Near the end of a helix in the PRELI/MSF1 domain-containing protein from Heteroderinae sits an arginine that two loops of a designed nanobody reach for at once. The structures and binding effects described here all come from computation, and none has been measured.

The target: MRFQLPEHIFEYSLADVVSVFYNRYPNSFAKHNISEDVLWREVTDDRIVTKKLIVKKGSGFINKLPKWISGQTNIQFMPTLEESIFCRRTHKLVSYTRNIAGKHLVNMSERCTYRELPSAHTAVERQLEVVANCRFHSLVDKVLMLAFRKTMVNTVRGYNEKLVERFGPPLKTATDNRWKSSEQVRMEKNTA

The starting nanobody: QVQLVESGGGLVQPGGSLRLSCAASGSFFSLSVMGWYRQAPGKQRELVAHINSRGRTKYADSVKGRFTISRDNAKNTVYLQMNSLKPEDTAVYYCNEELGGDLRSGELSTSGIQSWGQGTQVTVSS

This is the structural model for those sequences.
């Protein structure tokens, strides 16, 4: 079953967003992430191809299922495989994220596409695919979709935390920026 | 592949100035934190200064007020202006490019995409 999640707009350029992509962790909204390991990376003139192993503490999505569906588990760590491609010619970043553990219950994969927008903004388009391999697969699909939506809110918040840390708050439109006093700019930095 | 070529090192008297340059090729320069690191004989490599893609900077305490890092994204080049040089500034200076770098850490990362230059010798002595 495939879901198109709500699109998110970052008020940062694609260059800013892509630079953060490679070092998104740790952050305040991804406290369960224990490790992030680059398994393989290739950098050519046109593109960056990366394969990452991200390990989270706990049972991840298995904890969102009723126990009579998931059964007893002793999973203390949840590995996820992320593959990504940035191409400077197309100005797009695409990532594929999938579970490695718990495949007897469900196969989950996410495709994210980051694209440049006018005004130095970045759109993230997200698709989730859920294939339940257990009884009551329709219920499992719905439960995981709702849990995944909540996780995506935290993912966006963690991403924005990194963007602000690295680049400061988003720049205002040209109509706001051209006449600001030094005092007004200082106050806006303090409130961001 | 990414290549970083440093230049501008040399011998200078105390109180003198040097400007280091690092030209990048085959890199994603505009996405990267650029940095200067140095290593004196028998010591660990340490951060001198780094600069993000938007031009925000961070300096080691030992060089604040004396050294200035800058970048020219059109030329894929990063600079280190070193003023009021002291004998303790004597080291090999290395250019670093880090994709996904973060100015707040200030230290070498093992998790990012890092590229290093060959280094340029700076010697400050009478």

That arginine is the target's Arg166, approached by the binder's CDR2 and CDR3, while CDR1 lies against nearby strands. Numbering runs sequentially along each chain, without an antibody scheme. Each step makes its changes on the running best, at first the starting nanobody.

## Proline at 100

Would p.Gly100Pro leave binding unaffected? No, predicted binding drops sharply, and the variant cannot be placed reliably on the target. In CDR3, the backbone of Gly100 hydrogen-bonds to target Asn23 and Arg166. Proline has no amide hydrogen and restricts backbone shape, so it probably disrupts this arrangement.

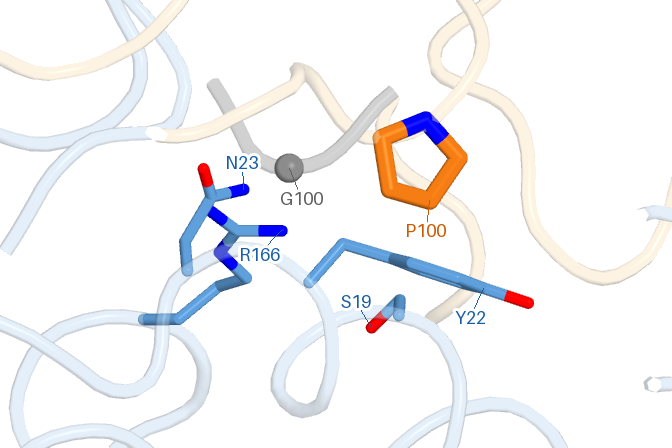
The p.Gly100Pro change near target Asn23 and Arg166, with the old side chain gray, the new one orange and target residues blue. These views use one predicted model apiece and draw its polar contacts as dashes; the description keeps to bonds found in a majority of the models.

## Aromatics at 53 and 99

Is pairing p.Ser53Tyr with p.Leu99Phe harmful or helpful? Very harmful, in the prediction, with no dependable binding geometry. Ser53 in CDR2 only grazes target Phe167, while Leu99 in CDR3 rests against target Tyr22 and Ile48. Either new ring might crowd its surroundings.

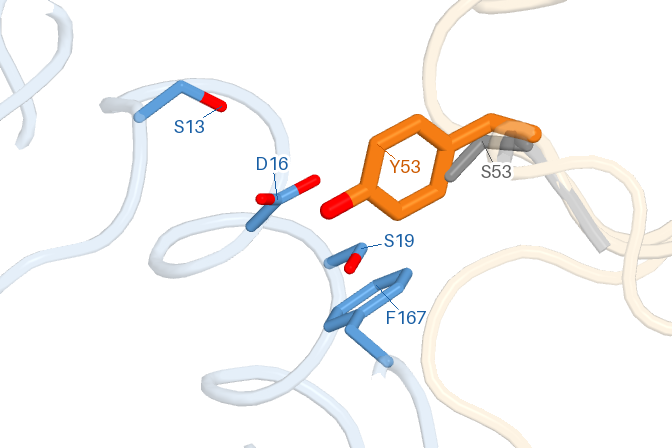
The p.Ser53Tyr change, laid onto the earlier pose, near target Asp16 and Phe167.

## Positions 54 and 100

Where does p.Arg54Ile with p.Gly100Ala stand against the running best? Far behind in predicted binding, and its placement is uncertain. Arg54 in CDR2 forms a salt bridge with target Asp16 and leans on Phe167. Isoleucine cannot supply that charge, and alanine adds a methyl where the binder's backbone meets the target. Either could explain the loss.

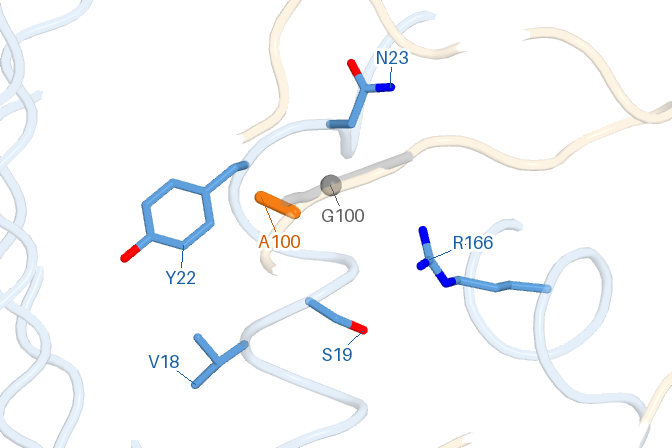
The p.Gly100Ala change near target Tyr22, Asn23 and Arg166.

## Across all three loops

Is binding indifferent to p.Phe28Tyr, p.Arg54Tyr and p.Ile113Met together? No, it is predicted to fall steeply, with no trustworthy complex to inspect. Phe28 in CDR1 nestles among target Val43, Arg47, Ile48, Phe86 and Arg88, and Ile113 in CDR3 touches target Arg41. Losing the binder's Arg54 charge is a plausible cause, but the changes cannot be separated.

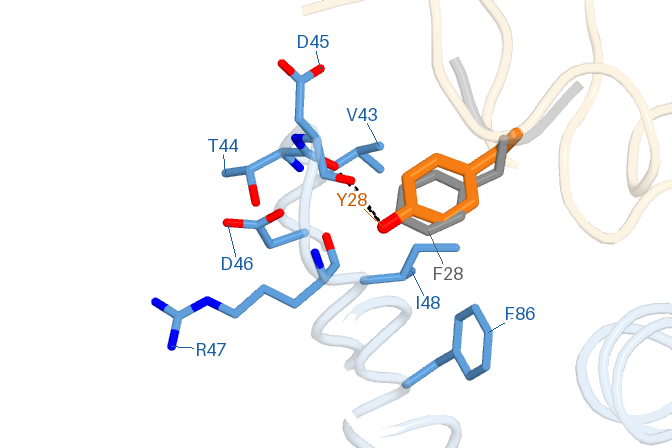
The p.Phe28Tyr change among target Val43, Arg47, Ile48 and Phe86.

## Positions 27, 28 and 113

Do p.Ser27Asp, p.Phe28Tyr and p.Ile113Leu help or harm the complex? They harm it, according to the model. Asp27 in CDR1 trades serine's backbone hydrogen bond to target Arg88 for a salt bridge. Tyr28 gains hydrogen bonds to the target backbone at Thr44 and Arg47, and Leu113 still touches target Arg41.

These contacts do not readily explain the decline. One possibility is charge repulsion, since the binder's Asp27 also presses against target Asp45.

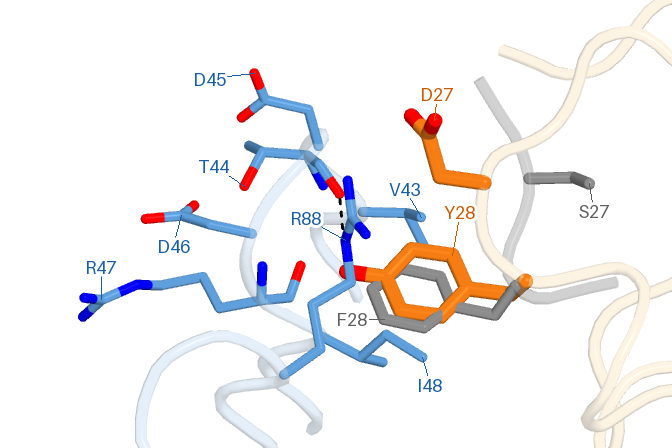
The p.Phe28Tyr and p.Ser27Asp changes near target Thr44, Asp45, Arg47 and Arg88.

## Positions 31, 99 and 100

How does a variant with p.Leu31Val, p.Leu99Glu and p.Gly100Ser compare with the running best? It trails badly in the prediction and finds no convincing fit. Leu31 in CDR1 reaches target Ala15 and Phe86, which a shorter valine may miss. Glutamate puts a charge into the hydrophobic spot held by the binder's Leu99, and serine adds bulk at Gly100. All are plausible costs.

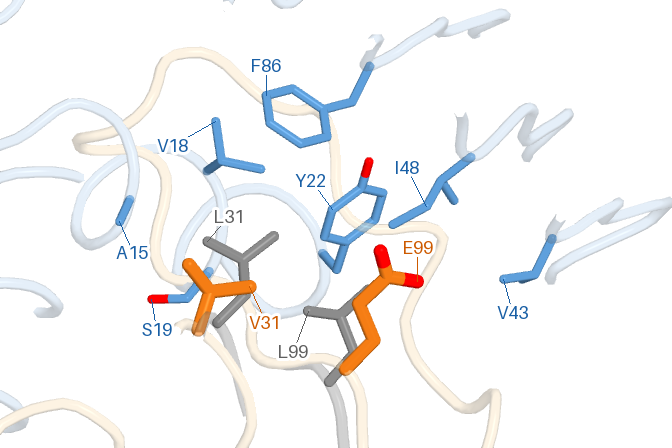
The p.Leu31Val and p.Leu99Glu changes, laid onto the earlier pose, near target Ala15, Tyr22, Ile48 and Phe86.

## Positions 26, 101 and 104

Would p.Gly26Arg, p.Gly101Ser and p.Arg104Gln leave binding as it is? No, computed binding is much weaker and the arrangement is unresolved. The binder's Gly26 only brushes target Asp45. In CDR3, Gly101 hydrogen-bonds through its backbone to target Arg166, and Arg104 pairs with target Glu165. Glutamine cannot keep that salt bridge, and replacing the glycines may also strain the loops.

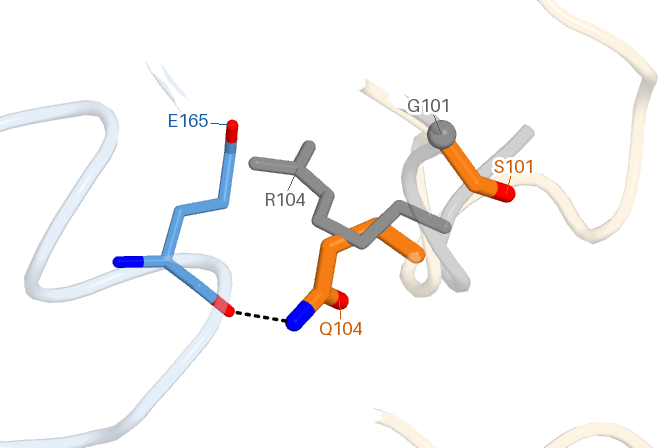
The p.Gly101Ser and p.Arg104Gln changes near target Glu165.

## Phenylalanine at 52

Is p.Asn52Phe harmful or helpful? Strongly harmful, as modelled, leaving no reliable docking position. Asn52 in CDR2 hydrogen-bonds to the backbone of target Arg166. A phenyl ring cannot do that and needs more room, so this isolated change suggests that the spot suits a small polar side chain.

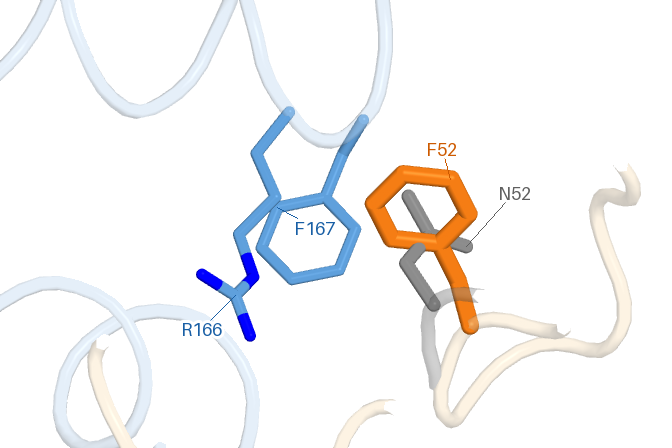
The p.Asn52Phe change beside target Arg166 and Phe167.

## Positions 31, 99 and 111

Where do p.Leu31Val, p.Leu99Phe and p.Ser111Asp put the design? Far behind the running best in predicted binding, without a credible pose. Both binder leucines make hydrophobic contacts that may depend on their shape. Ser111 in CDR3 only skims target Asn23, Val38 and Arg41. Aspartate might seem a match for that arginine, but any benefit is invisible in this combination.

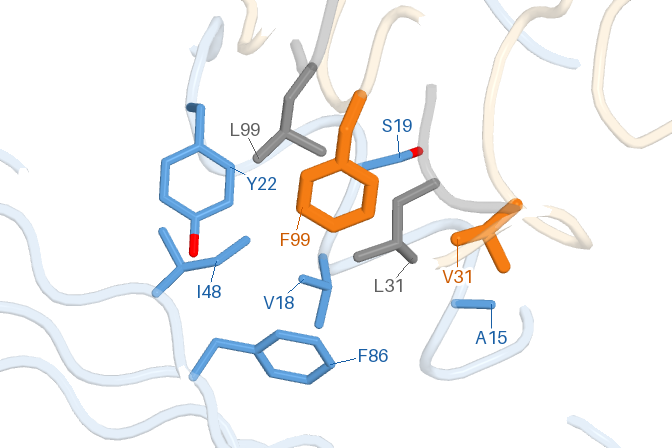
The p.Leu31Val and p.Leu99Phe changes near target Ala15, Tyr22, Ile48 and Phe86.

## Tyrosine at 28

Is it true that p.Phe28Tyr alone leaves binding unaffected? No, predicted binding rises, and this becomes the running best. The ring keeps its contacts with target Val43, Ile48, Phe86 and Arg88, while the added hydroxyl allows hydrogen bonds to the target backbone at Thr44 and Arg47. Elsewhere, the binder's Arg54 gains a hydrogen bond to the backbone of target Phe167, and its Ile113 reaches target Val43.

Tyrosine seems to suit a greasy pocket with a polar edge. The earlier losses involving it probably came from the accompanying changes.

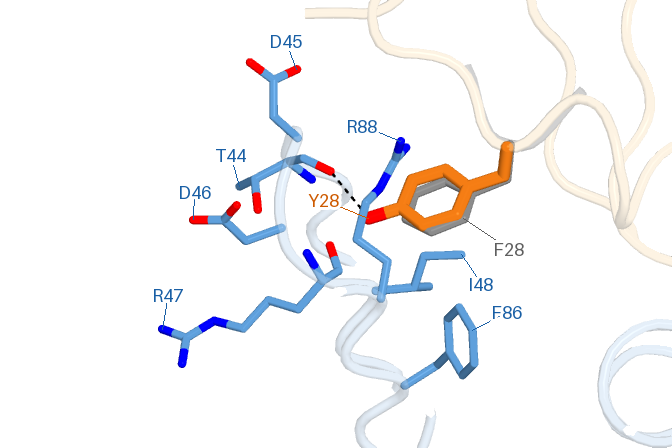
The p.Phe28Tyr change among target Thr44, Arg47, Ile48, Phe86 and Arg88.

## Aromatics at 54 and 111

Does p.Arg54Tyr with p.Ser111Phe help or hurt? It hurts greatly in the prediction, and the binder has no secure placement. Tyrosine gives up Arg54's salt bridge to target Asp16, as every replacement tried there does, though always alongside other changes. Phenylalanine adds bulk where the backbone of the binder's Ser111 now hydrogen-bonds to target Arg41.

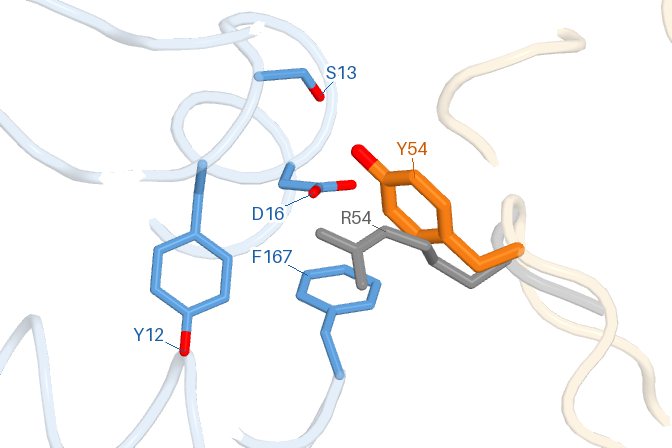
The p.Arg54Tyr change, laid onto the earlier pose, near target Asp16 and Phe167.

## Positions 102 and 112

Where does p.Asp102Tyr with p.Gly112Arg rank against the running best? Far below it in computed binding, with the geometry in doubt. Asp102 in CDR3 lies against target Arg166 but also near the like-charged Glu165, so removing its charge could look attractive. The ring may be too large, however, or the binder's new Arg112 may repel target Arg41, which the glycine hardly touched.

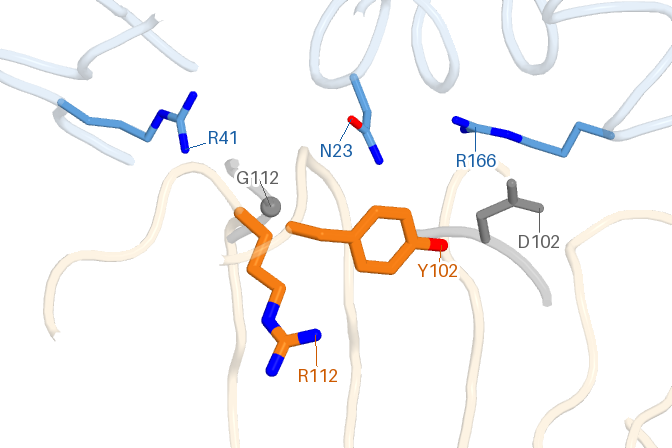
The p.Asp102Tyr and p.Gly112Arg changes, laid onto the earlier pose, near target Arg41 and Arg166.

## Positions 52 and 56

Would binding be unchanged by p.Asn52Phe plus p.Arg56Ile? No, a large drop is predicted, and no clear complex emerges. Both original CDR2 residues hydrogen-bond to the backbone of target Arg166, which neither new side chain can do. Since p.Asn52Phe was very costly alone, this says little about the isoleucine.

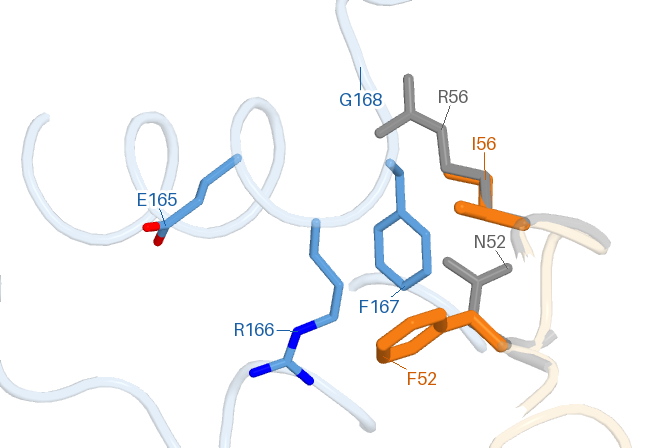
The p.Arg56Ile and p.Asn52Phe changes, laid onto the earlier pose, near target Arg166 and Phe167.

## Tyrosine at 56

Is p.Arg56Tyr harmful or helpful? Neither: it is predicted to be roughly neutral, so the running best keeps arginine. Tyrosine preserves the contact with target Phe167 but loses the hydrogen bond to Arg166. The binder's Gly101 also loses its bond to target Arg166 and Ile113 leaves target Val43, while Leu99 gains contact with target Ser19. Those particular hydrogen bonds appear dispensable here.

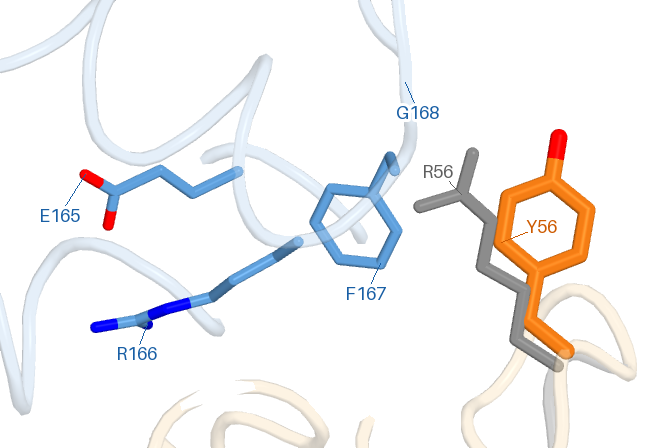
The p.Arg56Tyr change beside target Arg166 and Phe167.

## Positions 31, 53 and 109

How does the combination of p.Leu31Met, p.Ser53Arg and p.Ser109His stand against the running best? Ahead in predicted binding, and all three changes are carried forward. Met31 touches target Ala15, Val18 and Phe86, just as leucine does in the preceding design. Arg53 turns a glancing contact into a salt bridge with target Asp16 and lies along Ala15 and Phe167. His109 in CDR3 rests against target Asn23 and hydrogen-bonds to it, where serine scarcely reached.

The new polar contacts plausibly outweigh small packing losses at the binder's Asp102 and Ile113, but no change can take sole credit.

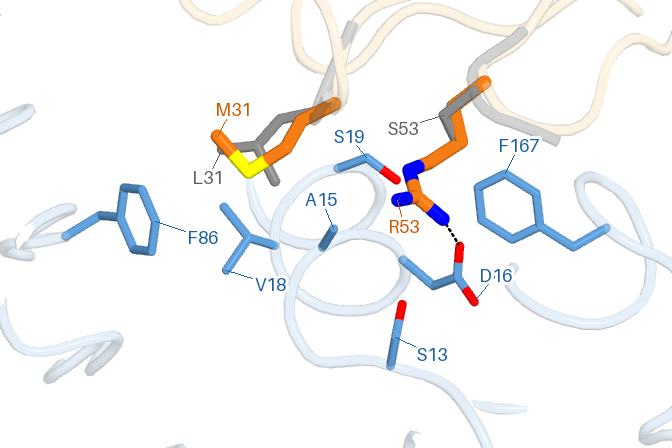
The p.Leu31Met and p.Ser53Arg changes near target Ala15, Asp16, Phe86 and Phe167.

## Positions 101, 109 and 111

Do p.Gly101Trp, p.His109Gln and p.Ser111Tyr leave binding untouched? No, it is predicted to drop a long way. Trp101 loses glycine's backbone hydrogen bond to target Arg166, and Gln109 loses histidine's hold on target Asn23. Tyr111 keeps the backbone bond to target Arg41 and adds packing and a hydrogen bond at Glu36, evidently without compensating. Since the Gly101 bond was lost harmlessly before, tryptophan's bulk or the missing histidine may matter more.

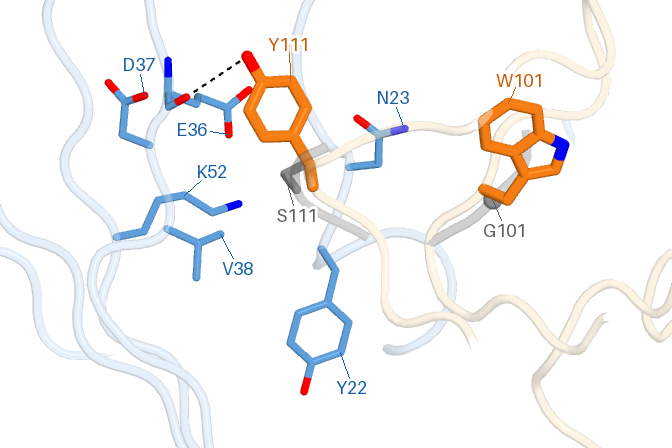
The p.Ser111Tyr and p.Gly101Trp changes near target Tyr22, Asn23 and Glu36.

## Positions 31 and 111

Is p.Met31Leu with p.Ser111Thr harmful or helpful? Helpful, by the prediction, and both changes are kept. The restored leucine touches target Ala15 and Phe86 but not Val18. Thr111 retains the backbone bond to target Arg41, adds a hydrogen bond to the backbone of Tyr22 and sits against Glu36. Elsewhere, the binder's Gln1 loses a bond to target Asp45, and Arg53 packs less closely with target Asp16 while keeping its salt bridge. Threonine's new contacts are the likelier source of the gain, though it is not tested alone.

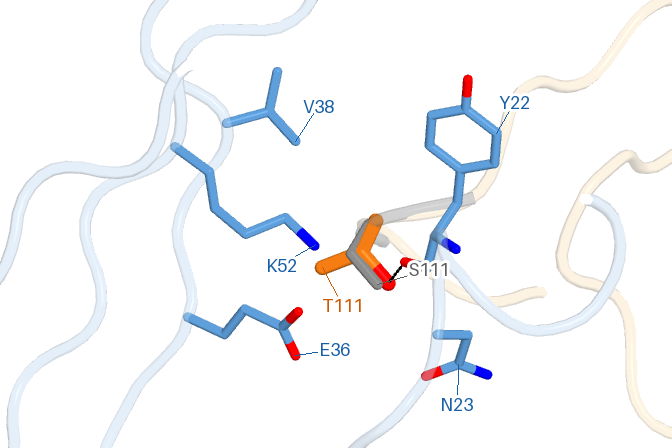
The p.Ser111Thr change near target Tyr22, Asn23 and Glu36.

## What this target wants

The overall best carries p.Phe28Tyr, p.Ser53Arg, p.Ser109His and p.Ser111Thr. Its interface is modelled with confidence, and its predicted binding is far better than the starting nanobody's.

Its sequence: QVQLVESGGGLVQPGGSLRLSCAASGSYFSLSVMGWYRQAPGKQRELVAHINRRGRTKYADSVKGRFTISRDNAKNTVYLQMNSLKPEDTAVYYCNEELGGDLRSGELHTTGIQSWGQGTQVTVSS

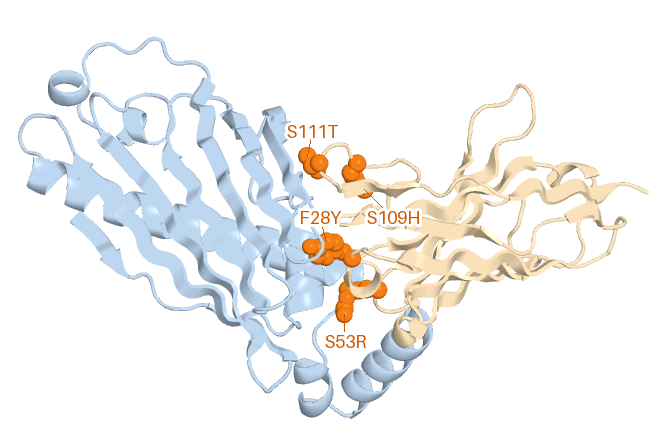
The final complex, with the target pale blue, the binder pale orange and side chains that differ from the start as orange spheres.

In CDR1, the predictions favor tyrosine at 28, filling the pocket by target Ile48 and Phe86 while bonding to its edge. This is the only gain traced to a single change. Leucines at binder positions 31 and 99 suit the hydrophobic surfaces at target Phe86 and Tyr22.

In CDR2, they favor a small polar Asn52 against the backbone of target Arg166, and arginines at 53 and 54 facing target Asp16. Binder position 56 accepts arginine or tyrosine. In CDR3, the favored design keeps glycines at 100 and 101, Arg104 opposite target Glu165, His109 at target Asn23 and a compact hydroxyl-bearing Thr111 near the backbone of target Tyr22.

The clearest things to avoid in the binder are proline at 100 and phenylalanine at 52. With less certainty, because the evidence comes from combined changes, the predictions also disfavor other replacements for the CDR3 glycines, loss of the charge at 54 or 104, and large rings at 99 or 111.